User: Here are a 63-residue minibinder and its target, a flavodoxin-like domain-containing protein from Clostridia. How does the starting design sit?

Target: MKILVAYSSKTGNTKKLAGGIYSIIKKDMTEHEVKFANMKNVKNTAEYDVILAGYWVDKGSPNKEATKFLSTITGKRIGIFATLGAYPDSKHGADSLVRGEDLVKDNNEIIGKFICQGAVNPKFLELFRSITETPDASEKGVKAILKGKLADTEFVKNHAMTPERIKMYQIAETHPNNLDIKFAANLFKERI

Starting binder: SKEIERQIKSLENQIIANFENFMAFFEKNKGIKSEEEIEAKFHGLQVDVGDLLDQIHELQKQQ

Computed backbone of the complex, before any changes:
């Protein structure tokens, strides 16, 4: 069979997961031709029997590039996988995976689905942590403006850097990890 | 360059606007919408601001 592992990635999380899945499937399923591609470089899907499609979660849905790609697929055996900067077993994570499934389920055979955490952008974390700290009158630029607007708000005091959010960010930092990759690859191998 | 500095300033203003828009959403909807809906909106902020910060970083490398 011809197998495509296609991904759309913004911060590298989905590329890392997709690359790991590709490497394991290529190594373990030598009877198949396995290709790895960024979705933007895939011209058409006609030659593939199986497509494993990876996206990052954008506001509760597959990201726009992946949505466009998935919407063009018909008559295929398709697996979907996703990365999320929140807990994947939350309602948000579950809804995001359902919305990806909904793009393909009517016109394709879904052979599997997987979602895991991905690391949150470290520049965002640095900025977000800094705006929850004590204002410093010598600060300038975007940090100073945001601290001035946000420092005493209910959001910053009670909702921004809760113990739960801090823990979530710490856990996400190491994801996707080798266990995520192995789990996803084995899941899809059993169904290809 | 002066054009790069102007572009960075524009992206910084967009970051501020993104946080302001989220704060307006939070104040309007706290106690009305579920915590899950508020967290979904916050995740959108996280993604959008992260992208703007990455764009600023890329422009700074050109200086």

Advisor: The complexes are models, so every structure and outcome here is computed rather than measured. The binder's first helix lays I16, F19 and M23 against a hydrophobic patch around target L146 and L150. Its second helix covers target F124 and reaches the charged K10, K123 and R165.

User: Each round edits the parent, the best design so far. What happens with E39->S, where the binder's glutamate forms a salt bridge with target R165?

Advisor: A large predicted loss. Serine hardly reaches R165, and probably lacks both the length and the charge to hold it.

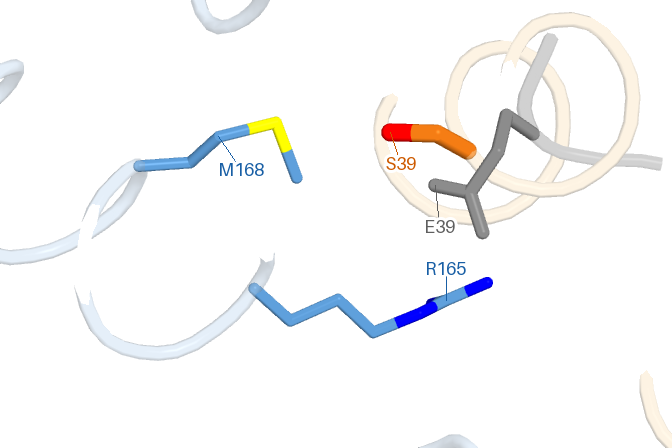
E39->S near target R165 and M168, with the old side chain gray, the new one orange and target residues blue. In every panel, a dashed line is a polar contact in that particular model; only those that persist from model to model count as bonds in the text.

User: And E36->I? Binder E36 rests against target K91.

Advisor: This too is a large predicted loss. Isoleucine finds no lasting contact, perhaps because a lysine neighbor favors an acid.

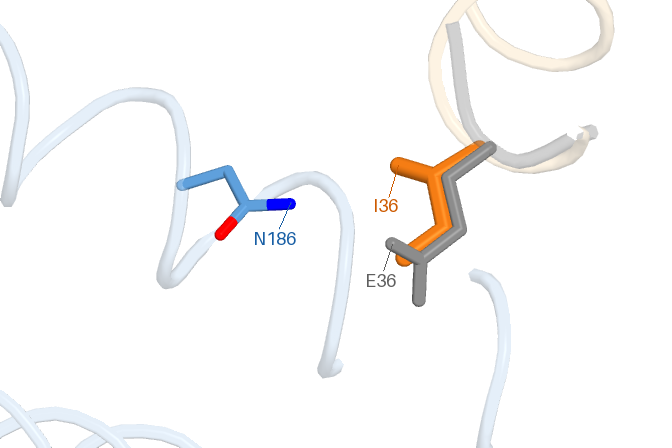
E36->I with target N186, the old binder overlaid on the new pose.

User: What about E39->L with L53->Y? E39 pairs with target R165, and L53 touches target K123, F124 and L127.

Advisor: Together they bring a large predicted loss. L39 touches R165 without a salt bridge, and Y53 loses F124. The missing charge could suffice to explain it, so tyrosine's share is unclear.

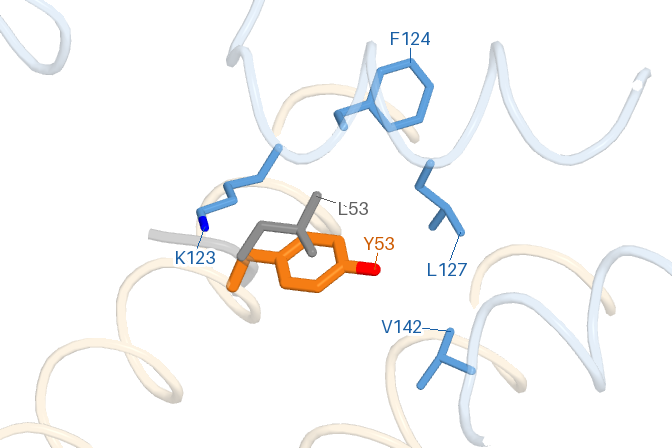
L53->Y beside target K123, F124 and L127.

User: Next come K30->R and Q46->N. Binder K30 pairs with target E154, while Q46 lies against target V120 and F124.

Advisor: The pair gives a predicted loss. R30 touches E154 but drops the salt bridge, and the shorter N46 misses V120. Either could be responsible.

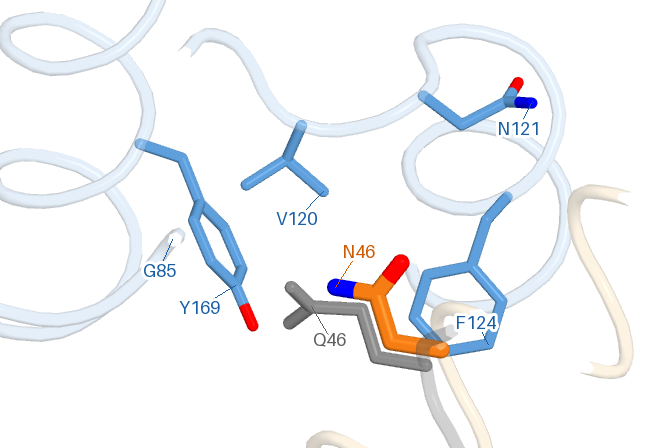
Q46->N near target V120, N121 and F124.

User: How does H43->Q fare? The histidine only grazes target V57, K59, G85 and H92.

Advisor: It earns a predicted gain and joins the parent. Q43 hydrogen-bonds to the backbone of V57 and K59 and nestles against target D58. Its flexible amide probably reaches backbone groups that the ring could not.

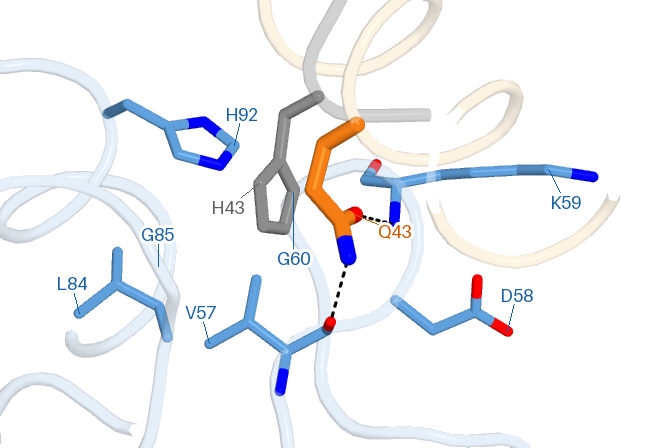
H43->Q among target V57, D58 and K59.

User: Binder D54 hydrogen-bonds to target N121 and pairs with K123. What does D54->W do?

Advisor: The predicted loss is large. Tryptophan makes no stable contact, and Q43's backbone bonds disappear too, suggesting that the bulky ring disturbs how the helix sits.

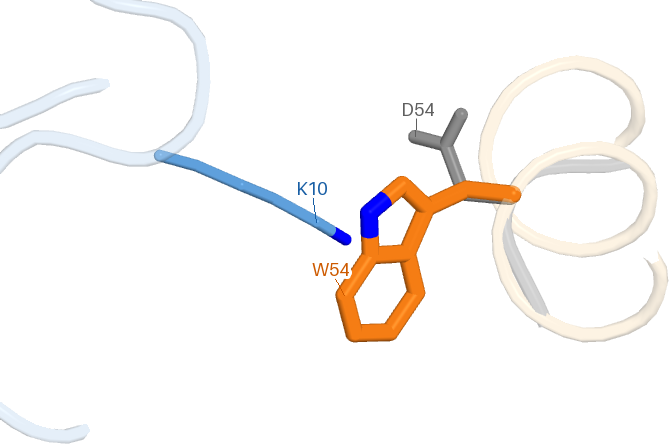
D54->W with target K10, the old binder overlaid on the new pose.

User: And E39->Q? In this parent, E39 touches target H92 as well as pairing with R165.

Advisor: Again, a large predicted loss. Glutamine touches R165 and bonds to target H159's backbone, but forms no salt bridge. Since it is about glutamate's size, charge looks like the essential feature.

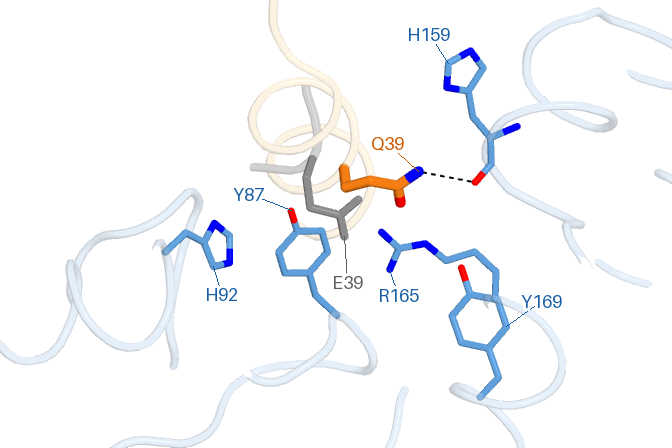
E39->Q near target H92, H159 and R165.

User: Take F26->A with D48->R. F26 leans on target F155, and D48 just brushes target K59.

Advisor: That combination is a predicted loss. A26 still touches F155, while R48 holds nothing consistently. Alanine may cover too little surface, or K59 may repel the arginine.

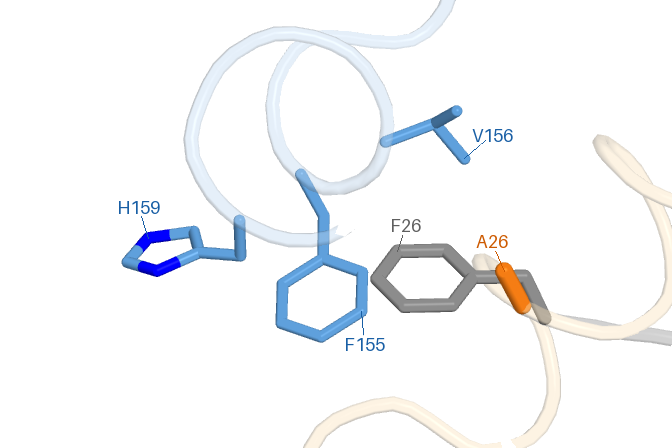
F26->A beside target F155, V156 and H159.

User: What of F26->H with Q46->L, changing the residues against target F155 and against V120 and F124?

Advisor: A predicted loss follows. L46 keeps both neighbors and adds target Y169, but H26 loses its footing, and Q43 trades its backbone bonds for one to Y169. Histidine may be too polar here, though the swaps cannot be judged separately.

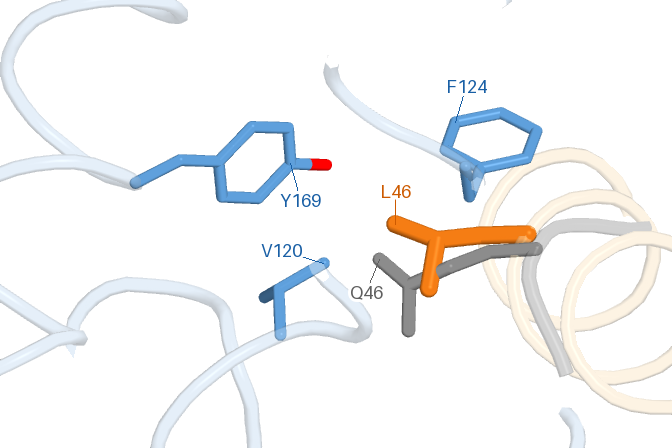
Q46->L against target V120, F124 and Y169.

User: How about D54->S, at the aspartate linked to target N121 and K123?

Advisor: It brings a predicted loss, milder than tryptophan's. Serine keeps the N121 hydrogen bond but not the K123 salt bridge, so both links probably contribute.

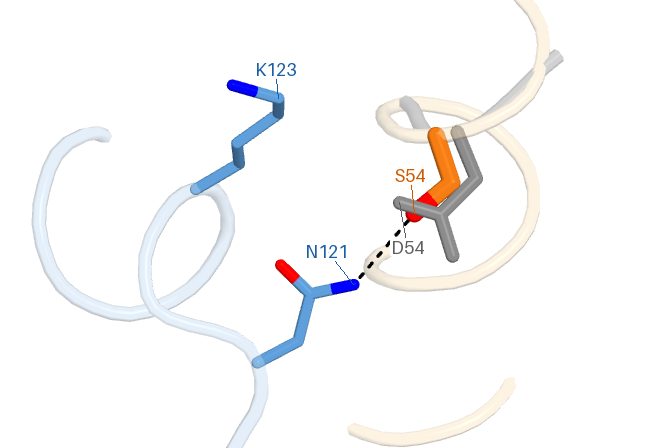
D54->S beside target N121 and K123.

User: Now I16->V with E39->N. I16 touches target V142, I145 and K149, and E39 meets H92 and R165.

Advisor: The result is a large predicted loss. V16 stays on the patch, exchanging V142 for L146, while N39 merely skims target H159. The broken R165 pairing is the likelier cause, given the other swaps at 39.

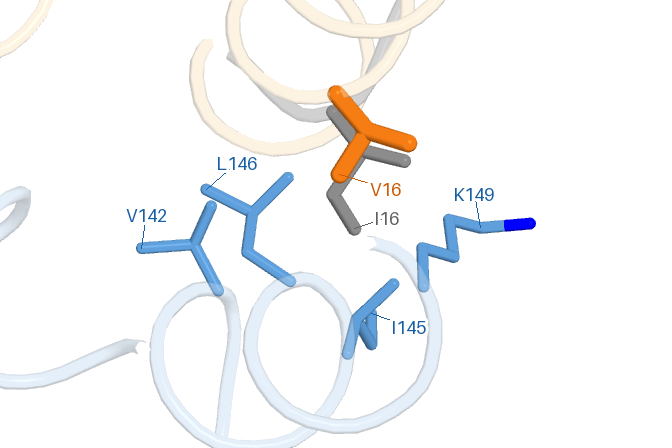
I16->V among target V142, I145, L146 and K149.

User: And Q43->I with V49->Y? Q43 bonds to the backbone of target V57 and K59, and V49 touches target F124.

Advisor: A large predicted loss, with no dependable pose from which to read contacts. Isoleucine's side chain cannot hydrogen-bond and tyrosine might crowd F124, but both explanations are conjecture.

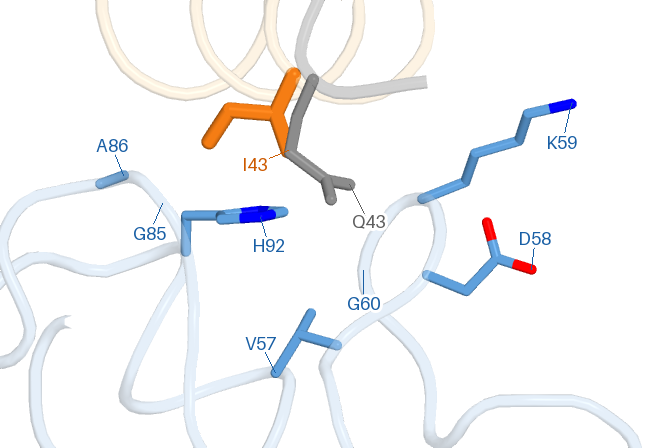
Q43->I near target V57, D58 and K59.

User: Suppose E36->P accompanies Q43->R. E36 now meets target K91, H92 and R99, close to the like-charged D95, and Q43 has its backbone bonds.

Advisor: They produce a large predicted loss. Neither newcomer keeps a regular contact. Proline may distort the helix, and arginine may not fit where glutamine does.

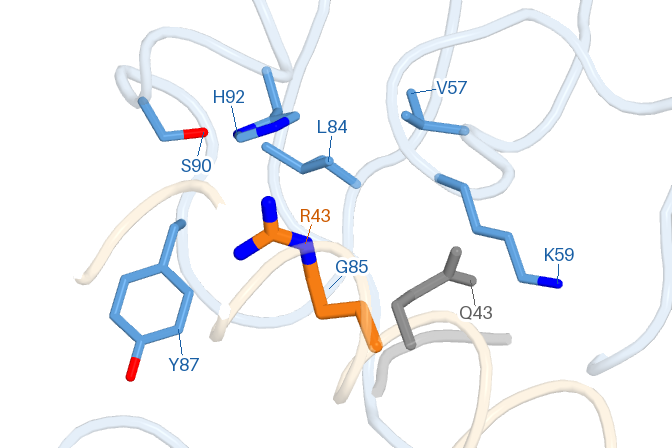
Q43->R near target V57, K59 and H92.

User: What does E12->R change? Binder E12 touches target V142.

Advisor: It carries a large predicted loss. Arginine still touches V142, and far away Q43 loses its bond to target K59. The local contacts do not explain a drop this size.

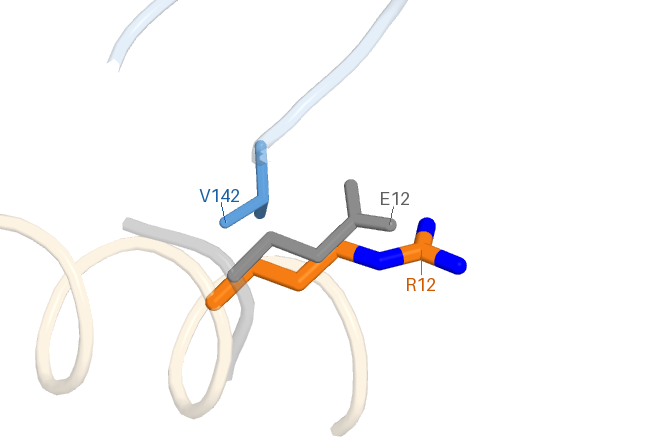
E12->R beside target V142.

User: Consider F26->M with V49->A. F26 sits on target F155, and V49 on target F124.

Advisor: These yield a predicted gain, and both enter the parent. M26 spreads over target F155, V156, H159 and A160, while A49 retains F124. Binder E39 also gains a hydrogen bond to target Y169. Flexible methionine may fit this surface better, or alanine may let the helix settle, but neither is tested alone.

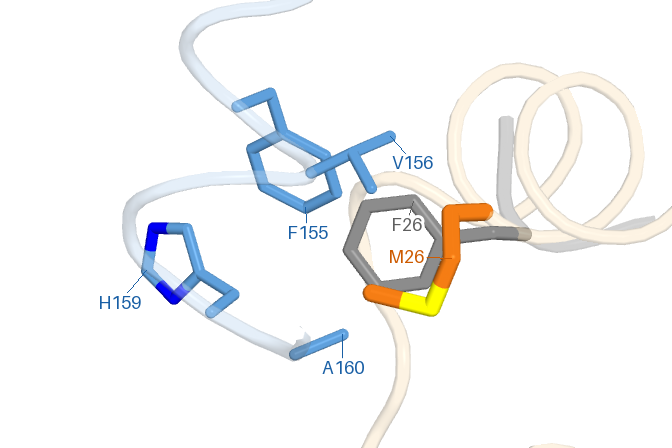
F26->M against target F155, V156, H159 and A160.

User: And F22->L? In this parent the ring contacts target V156, A160 and M161.

Advisor: The swap causes a large predicted loss. Leucine has no persistent contact, and binder M26 slips off V156. The larger ring probably fills space that leucine cannot.

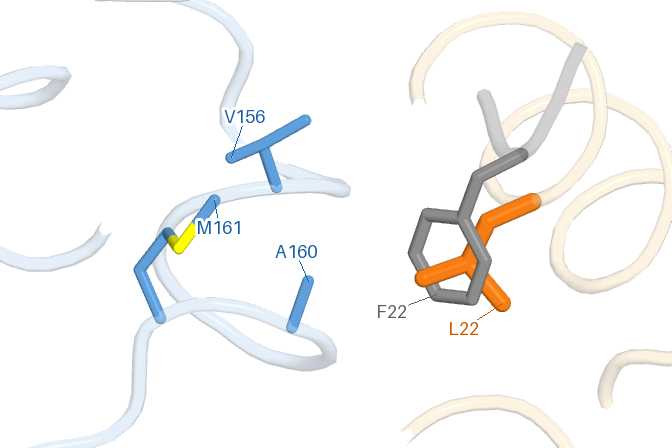
F22->L near target V156, A160 and M161.

User: What about E39->F? E39 touches target A86 and H92, pairs with R165 and hydrogen-bonds to Y169.

Advisor: Here the predicted loss is large. The ring lies against R165 and Y169 but makes neither polar link, so bulk apparently cannot replace charge.

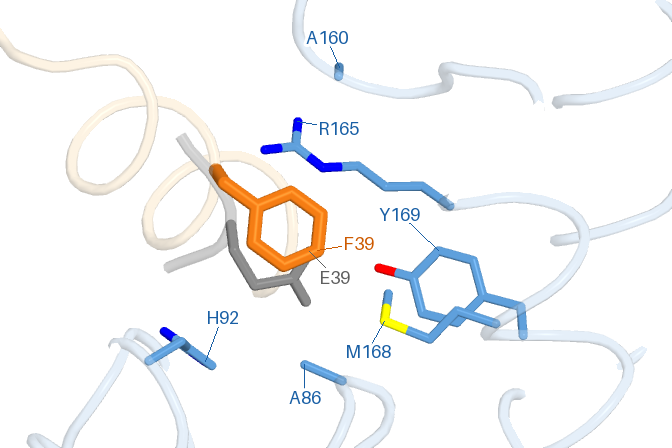
E39->F among target H92, R165 and Y169.

User: Which design comes out best?

Advisor: The one carrying H43->Q, F26->M and V49->A, a large predicted gain over the start, with a confidently modelled interface.

Final binder: SKEIERQIKSLENQIIANFENFMAFMEKNKGIKSEEEIEAKFQGLQVDAGDLLDQIHELQKQQ

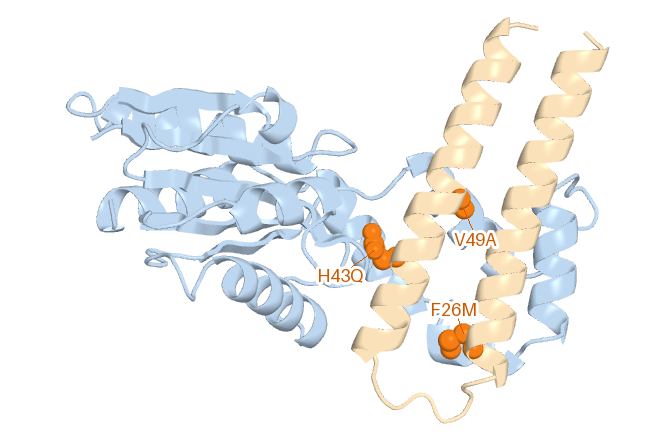
The final complex, with the target pale blue, the binder pale orange and the changed side chains as orange spheres.

User: So what does this target want from a binder?

Advisor: The predictions favor a hydrophobic face with precisely placed polar anchors. On the binder's second helix, they favor glutamate at 39 for target R165, glutamine at 43 for the backbone of target V57 and K59, aspartate at 54 for target N121 and K123, and glutamate at 36 beside target K91 and H92.

On the first helix, they favor phenylalanine at 22 against target V156, A160 and M161, and methionine at 26 when paired with a small alanine at 49 on the second. Binder I16, F19, M23, F42 and L53 cover the hydrophobic surface around target F124, L127, L146 and L150, though none is tested alone.

The swaps to avoid are those that neutralize 36, 39 or 54, shrink 22 to leucine, or put arginine at 12. Position 39 gives the most consistent warning: every design without its glutamate shows a large predicted loss.